The nanobody described here covers a patch of a clostridial GTP pyrophosphokinase where a helix runs through an acidic loop into a strand. This surface offers charged side chains, hydrophobic side chains and backbone groups available for hydrogen bonding.

The target, possibly one domain of the enzyme, reads: MELRIRQAKDYMEMAQLYKSAIREITTKLEVLDSEFSVRYDHNPIHHIDNRLKSIASIVEKLRRKGAAVSIENAKAYLTDIAGVRVVCNYIDDIYRIADMLCAQDDIVVLRRTDYIENPKENGYRSLHLVLSVPVFLSSGSVPVPVEVQIRTIAMDFWASLEHQIRYKPDEAIHNDDALRRELKQCAEESALLDRRMQEIYRRLKEGQKEG

The starting nanobody reads: EVQLVESGGGVVQPGGSLRLSCAASGFDDNARQDYWYRQAAGIERELIASINRRNFAYYVKSVKGRFTISRDNSENTMYLQMNSLRAEDTGLYYCAKDAYPLPLDPHTSHNYKEYWGQGTLVTVSS

This is the structural model for those sequences.
């Protein structure tokens, strides 16, 4: 009984710490979006989503890594307990937000993976960051890793629907190479639309500078 | 031409210390993050420490308290001080940097780049 109460308390403390890190990242993003809007009359961010990884997902991931299940090991081996998803309006906005966020004085970049330039085999596109963010507690600052995924509306559309299709109970979808090719083709078409929308926006802004 | 050159690797007994250096050349002042990675035999290259331009640092659990990342901007050199070395610290140590231009301009393309050294070998003999 006392051991189970101590483990529950340790989890709640971790969850609070990681929620605070999410809040820090979200606030930074909102300030940067507002600054960009004032300076350039353009909001790069469409919306922000966030979440904590569930206990079940933490346990599953630790087991797959061959680590004993504990809060200490979760903090030590997992970088995606705290997750933030940033949905941007245009492809260039992804890189602007990433660079501005990574330039913050108290942010340490742990990893940057560019799946936009190098899409996954299935066509998945996104920019992934793992950032260490200080959470300033009454006892001092604690660095907390946060995974930030930055993508366009079209990239998020494809990723969300592909995820729903892949995890349906119908196993026939998992083994159908033709459907996998069609999904990848949809990702390629979405990427073309993203580039076209970016170009339309660029031309619009050039016209305003000349006018 | 951007180049990173590691030095300071060698053979040391358990409990000993080494200081690795990473000399950078060909950079302008756009470098943002400095990194140390290591690669042990049969394992993928892993990040062990990172430092930003304001000297905020991150360490993985296996080295925290034993290793210290630092840099000397006047010599454009980054360091990894490794104390209380263990056999499991044996591996090839790489420095890395990323870079991108500032300030940002909404009408220009971004050119994020990663740069890597060739590695320096550290052997902790038991």
């Amino acid at each position: 009984m006392e051991l189970r109460i101590r483990q529950a308390k340790d989890y709640m403390e971790m969850a609070q710490l990681y929620k605070s890190a999410i809040r820090e990242i979200t606030t930074k993003l909102e300030v940067l979006d507002s600054e960009f809007s004032v300076r350039y009359d353009h909001n790069p961010i469409h919306h922000i989503d966030n979440r904590l990884k569930s206990i079940a997902s933490i346990v599953e991931k630790l087991r797959r890594k061959g680590a004993a299940v504990s809060i200490e090991n979760a903090k030590a081996y997992l970088t995606d307990i705290a997750g933030v998803r940033v949905v941007c309006n245009y492809i260039d906005d992804i890189y602007r937000i990433a660079d501005m966020l990574c330039a913050q004085d108290d942010i340490v970049v742990l990893r940057r993976t560019d799946y936009i330039e190098n899409p996954k085999e299935n066509g998945y596109r996104s920019l992934h960051l793992v950032l260490s963010v200080p959470v300033f507690l009454s006892s001092g600052s604690v660095p907390v890793p946060v995974e930030v995924q930055i993508r366009t509306i079209a990239m998020d559309f494809w990723a969300s629907l592909e995820h729903q299709i892949r995890y349906k109970p119908d196993e026939a979808i998992h083994n159908d190479d033709a459907l996998r090719r069609e999904l990848k083709q949809c990702a390629e078409e979405s990427a073309l639309l993203d580039r076209r929308m970016q170009e339309i926006y660029r031309r619009l802004k050039e016209g305003q500078k000349e006018g | 031409e951007v180049q990173l050159v590691e030095s300071g690797g060698g053979v040391v007994q358990p409990g000993g210390s080494l200081r690795l250096s990473c000399a950078a050349s060909g950079f302008d002042d756009n470098a943002r993050q400095d990194y140390w990675y290591r690669q042990a035999a049969g394992i993928e290259r892993e990040l062990i420490a990172s430092i930003n331009r304001r000297n905020f640092a991150y360490y993985v659990k296996s080295v925290k308290g034993r290793f210290t990342i630092s840099r000397d901007n006047s010599e454009n050199t980054m360091y990894l001080q490794m104390n209380s070395l263990r056999a499991e610290d044996t591996g090839l140590y790489y420095c890395a940097k990323d870079a991108y231009p500032l300030p940002l301009d909404p009408h220009t393309s971004h050119n994020y780049k990663e740069y890597w050294g060739q590695g320096t070998l550290v052997t902790v003999s038991s």

Residues are numbered sequentially along each chain, without an antibody numbering scheme. All structures and binding effects here are computed, and none is measured. Each mutant is built on and compared with the working design, the best one so far.

Does swapping S to R at position 50 and Y to F at position 100 sacrifice binding strength? Yes, predicted strength falls sharply, and the starting design stays. S50 in CDR2 hydrogen-bonds to the backbone of target V109, while Y100 in CDR3 rests against target D99. The mutant cannot be placed reliably. Arginine may be too long for a site so near the strand, though the swaps are not tested separately.

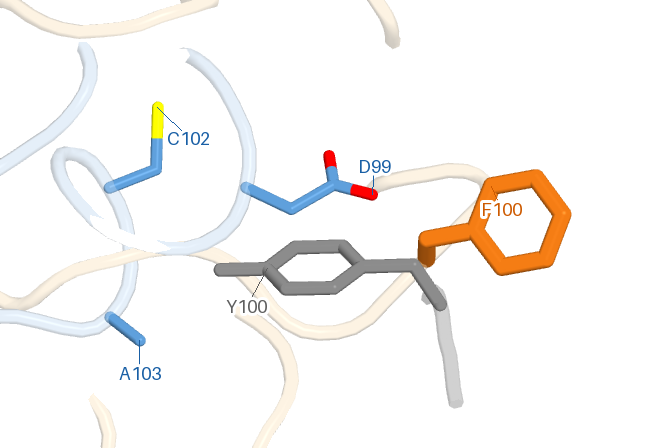
Y to F at position 100 is overlaid on the earlier pose, with the old side chain gray, the new one orange and target D99, C102 and A103 blue. Dashes in these pictures mark polar contacts in a single prediction; the text counts only contacts that most of the models share.

Is binding gained or reduced with Y to F at position 35 and T to L at position 108? It is predicted to be gained, and both swaps enter the working design. Without its hydroxyl, residue 35 in CDR1 loses its hydrogen bond to the backbone of target V109 and only grazes that residue. T108 brushes target R96, whereas L108 has no lasting partner. These local changes do not explain the gain. Elsewhere, binder R32 gains a hydrogen bond to the backbone of target D99, while binder K61 loses its salt bridge to target E72.

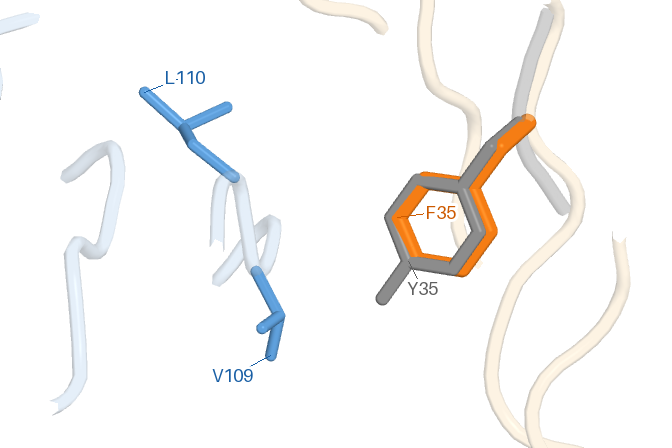
Y to F at position 35 is shown beside target V109 and L110.

Do Q to N at position 33, R to F at position 54 and H to R at position 110 weaken or strengthen binding? They greatly weaken predicted binding and are dropped. In the working design, Q33 hydrogen-bonds to the backbone of target V109, R54 forms a salt bridge with target D105, and H110 meets target Y95 and E117. No dependable pose emerges. Phenylalanine cannot pair with an acid as arginine does, which may be part of the cost.

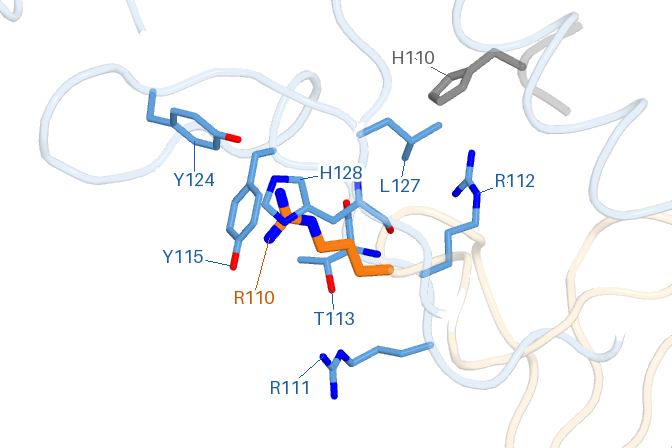
H to R at position 110 is overlaid on the earlier pose near target R112, T113 and Y115.

How does the mutant with Q to N at position 33 and D to M at position 98 compare in affinity? It outperforms the working design in the prediction and replaces it. The shorter N33 keeps the hydrogen bond to the backbone of target V109. Binder D98 has no stable contact, but M98 nestles against target C102, V109 and R112, plausibly because a flexible, nonpolar chain suits this spot between helix and strand. The binder shifts, bringing its F35 against target V109 and L110 and giving up hydrogen bonds to target R96 and D99. Either swap or both may drive the gain.

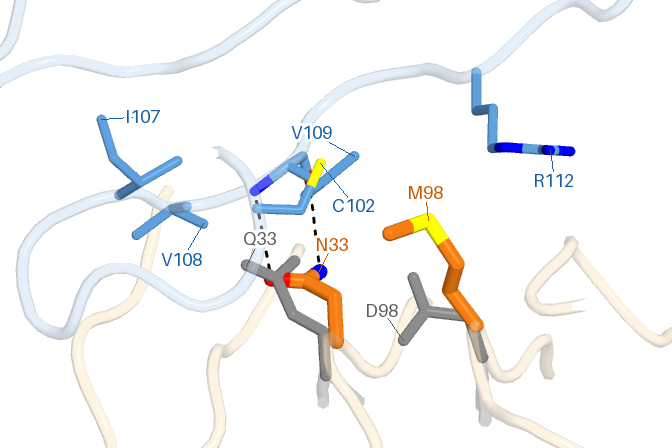
Q to N at position 33 and D to M at position 98 appear with target C102, V109 and R112.

What is the effect of N to Y at position 33, M to D at position 98 and Y to D at position 112? It is very unfavourable: modelled binding suffers, and the working design stands. The swaps remove the amide bonded to target V109, the methionine beside target C102 and the ring lying on target D99. No trustworthy pose results. New acids near target D99 could be repelled, and tyrosine could crowd the strand.

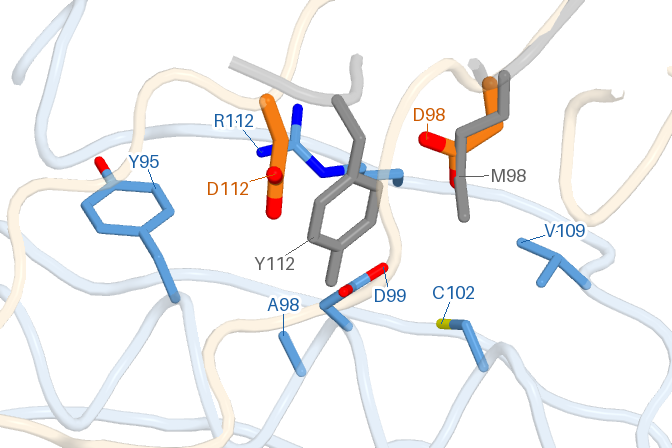
Y to D at position 112 and M to D at position 98 are overlaid on the earlier pose near target D99, C102 and R112.

What do N to T at position 52 and R to F at position 54 do to binding? They severely impair it in the prediction, so neither is kept. In CDR2, N52 hydrogen-bonds to the backbone of target D105 and I107, and R54 lies against target D105. The mutant's placement is uncertain, but the shorter, branched threonine may be unable to reproduce the amide's bonds.

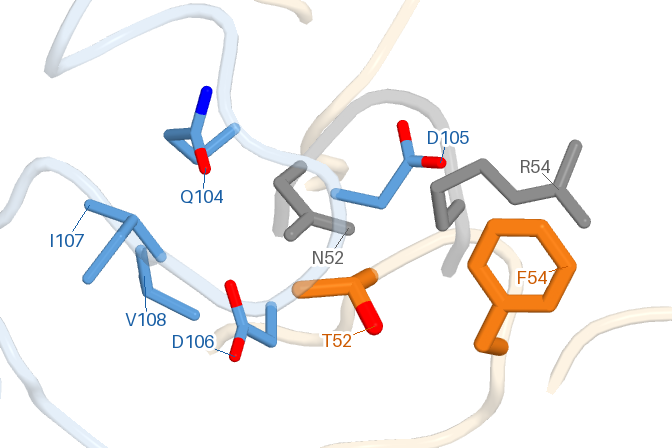
N to T at position 52 and R to F at position 54 appear with target Q104 through V108.

Does swapping N to M at position 33 and E to M at position 114 sacrifice binding strength? Yes, much of the computed strength is lost, and the swaps are discarded. Binder N33 bonds to the backbone of target V109, whereas binder E114 only skims target R112. With no reliable pose, the cause is unclear, though methionine lacks the amide that suits the strand's backbone.

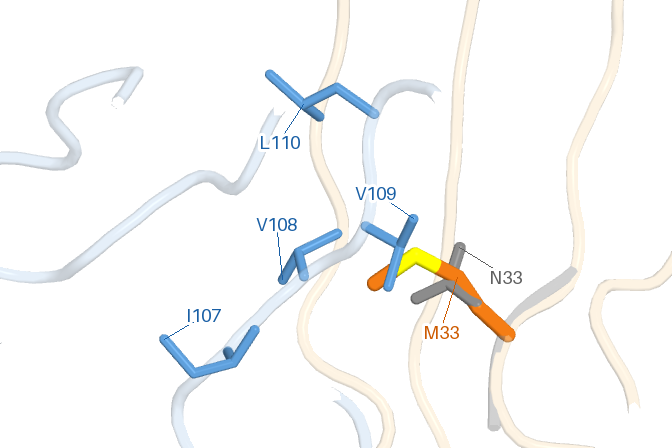
N to M at position 33 is overlaid on the earlier pose beside target I107 through L110.

Is binding gained or reduced with F to Y at position 35 and R to Q at position 54? Predicted binding is greatly reduced, and the working design is unchanged. Y35 regains its hydrogen bond to the backbone of target V109, and Q54 touches target D105 and D106. However, the binder moves, so its S50 loses the bond to target V109 and its M98 leaves target C102. A restored hydrogen bond apparently need not repay what is disturbed around it.

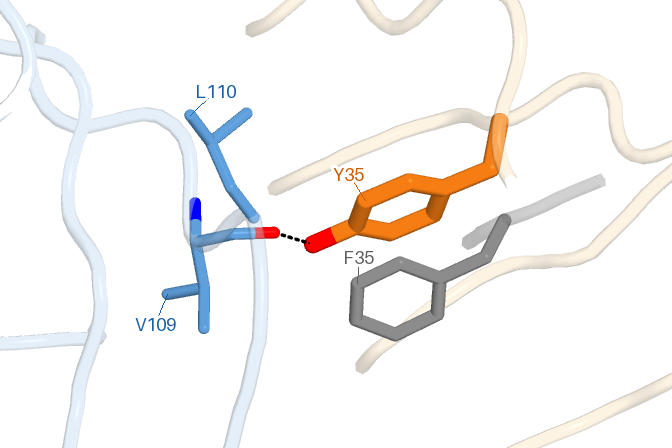
F to Y at position 35 is shown beside target V109 and L110.

Do N to Y at position 52 and R to V at position 54 weaken or strengthen binding? They weaken it drastically in the model and are set aside. Binder N52 bonds to the backbone of target D105 and I107 and touches target V108, while binder R54 leans on target D105. No convincing pose remains. A ring may be too bulky in place of the amide, and valine offers the acidic loop no charge.

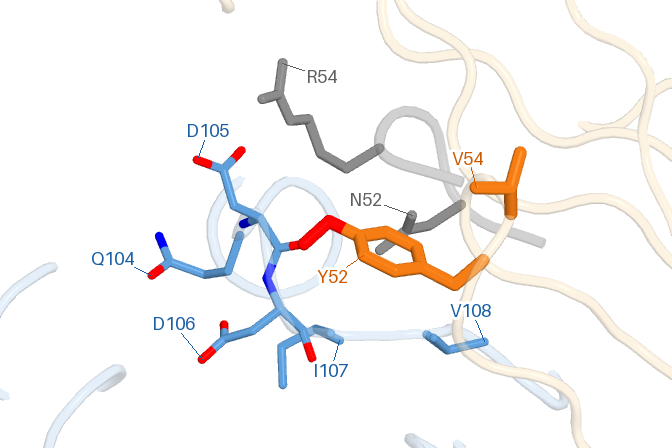
N to Y at position 52 and R to V at position 54 appear with target Q104 through V108.

How does the mutant with F to N at position 56, Y to L at position 100 and N to R at position 111 compare in affinity? It is predicted to outperform the working design, and all three swaps carry forward. Where F56 rests on target D106, N56 hydrogen-bonds to the backbone of target D105. L100 gives up the tyrosine's hydrogen bond and packing with target D99. Binder N111 has no regular partner, but R111 forms a salt bridge with target D92 and lies along target Y95. Binder E114 also gains a salt bridge to target R112. Together, the new polar contacts seem to outweigh the losses.

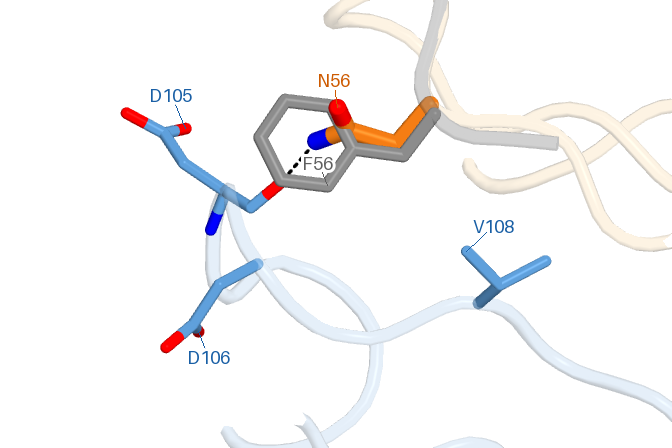
F to N at position 56 is shown with target D105, D106 and V108.

What is the effect of F to Y at position 35 and M to F at position 98? It is strongly unfavourable for computed binding, and neither swap stays. Binder F35 and M98 both touch target V109, with M98 also reaching target C102 and R112. The mutant has no clear binding position. An added hydroxyl and a rigid ring may overfill this shared space.

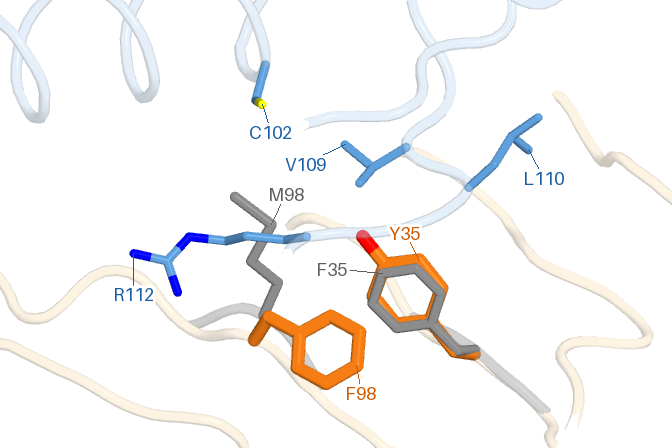
M to F at position 98 and F to Y at position 35 are overlaid on the earlier pose near target C102, V109, L110 and R112.

What do I to Y at position 51 and R to G at position 54 do to binding? They impair predicted binding, so the working design holds. Binder residue 51 hardly reaches target V108 in either form. Glycine forfeits the arginine's salt bridge to target D105, and neighbouring binder R53 loses its own as well. Binder H110 also leaves target Y95 and R96. New packing against target D92 and R112 appears too little to compensate.

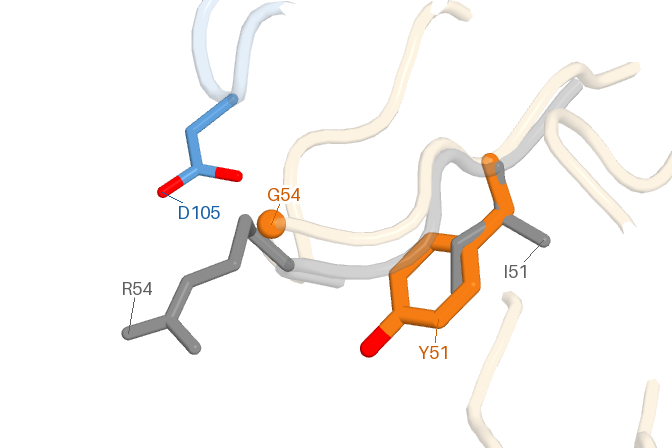
R to G at position 54 and I to Y at position 51 appear with target D105.

Does swapping S to F at position 50 and R to N at position 54 sacrifice binding strength? Yes, expected strength drops steeply, and the mutant is dropped. The swaps remove the hydroxyl bonded to the backbone of target V109 and the charge paired with target D105. No credible pose is found. Like arginine earlier, phenylalanine may be too large for the serine's place.

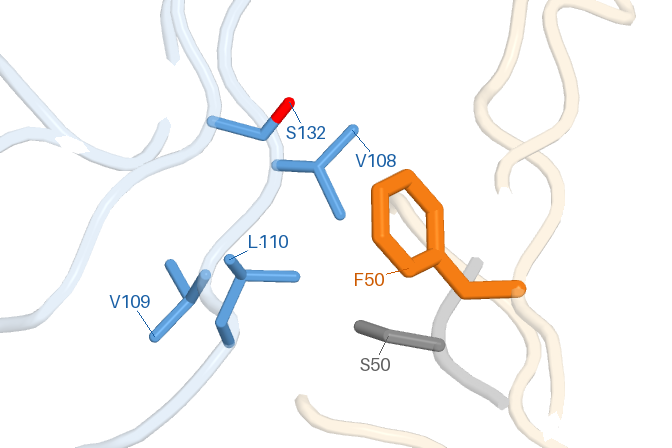
S to F at position 50 is shown with target V108, V109, L110 and S132.

Is binding gained or reduced with N to Y at position 33 and E to Y at position 114? It is heavily reduced in the prediction, and neither swap is adopted. Binder N33 bonds to the backbone of target V109, and binder E114 now holds target R112 by a salt bridge and a hydrogen bond to its backbone. The mutant's pose is unresolved, but extra bulk at position 33 and lost charge at position 114 are both plausible causes.

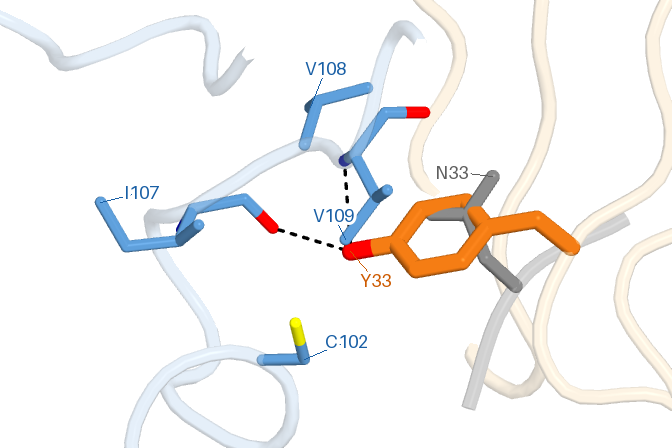
N to Y at position 33 is shown with target C102, I107, V108 and V109.

Do F to L at position 35, N to P at position 56 and R to N at position 111 weaken or strengthen binding? They weaken modelled binding by a wide margin, and the working design remains. In that design, F35 touches target V109, N56 bonds to the backbone of target D105, and R111 pairs with target D92. The mutant cannot be positioned with confidence. Proline cannot donate a hydrogen bond and asparagine cannot form a salt bridge, so several losses may combine.

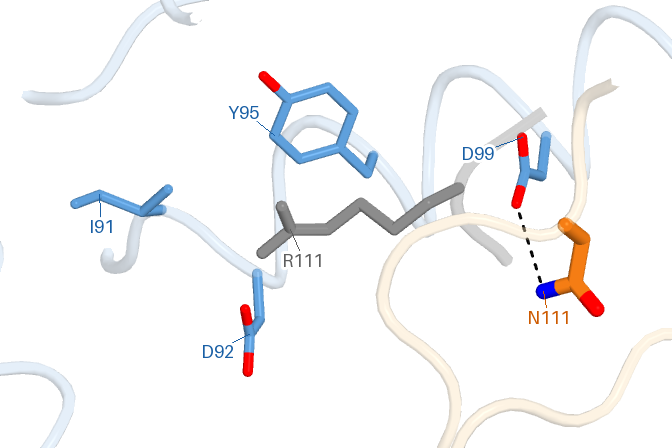
R to N at position 111 is shown with target I91, D92, Y95 and D99.

The best design overall is predicted to bind far better than the start, with a confidently modelled interface. Its new residues are N33, F35, N56, M98, L100, L108 and R111, and it reads: EVQLVESGGGVVQPGGSLRLSCAASGFDDNARNDFWYRQAAGIERELIASINRRNNAYYVKSVKGRFTISRDNSENTMYLQMNSLRAEDTGLYYCAKMALPLPLDPHLSHRYKEYWGQGTLVTVSS

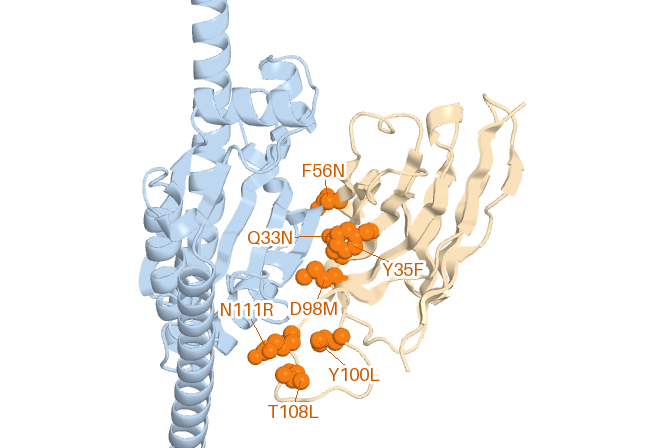
The whole final complex shows the target in pale blue and the binder in pale orange, with side chains that differ from the start as orange spheres.

Against this target, the predictions favour small polar side chains that reach the backbone of the strand and loop: binder N33 and S50 at target V109, binder N52 at target D105 and I107, and binder N56 at target D105. They favour hydrophobic packing alongside, with binder F35 on target V109, binder L47 and Y58 on target L110, and the flexible binder M98 among target C102, V109 and R112. Around this centre they favour complementary charges, pairing binder R53 and R54 with target D105, binder R32 with target D99, binder R111 with target D92, and binder E114 with target R112. The rings of binder H110 and Y112 cover the helix at target Y95, R96 and D99.

Because every mutant combines swaps, the lessons for single positions remain inferences. The predictions favour avoiding bulky replacements at binder positions 33, 50 and 52, an acid or a rigid ring at 98, and a return to tyrosine at 35 once M98 is in place. They also favour keeping the charge pairs intact, especially at binder position 54, where every mutant that gives up the arginine fares worse.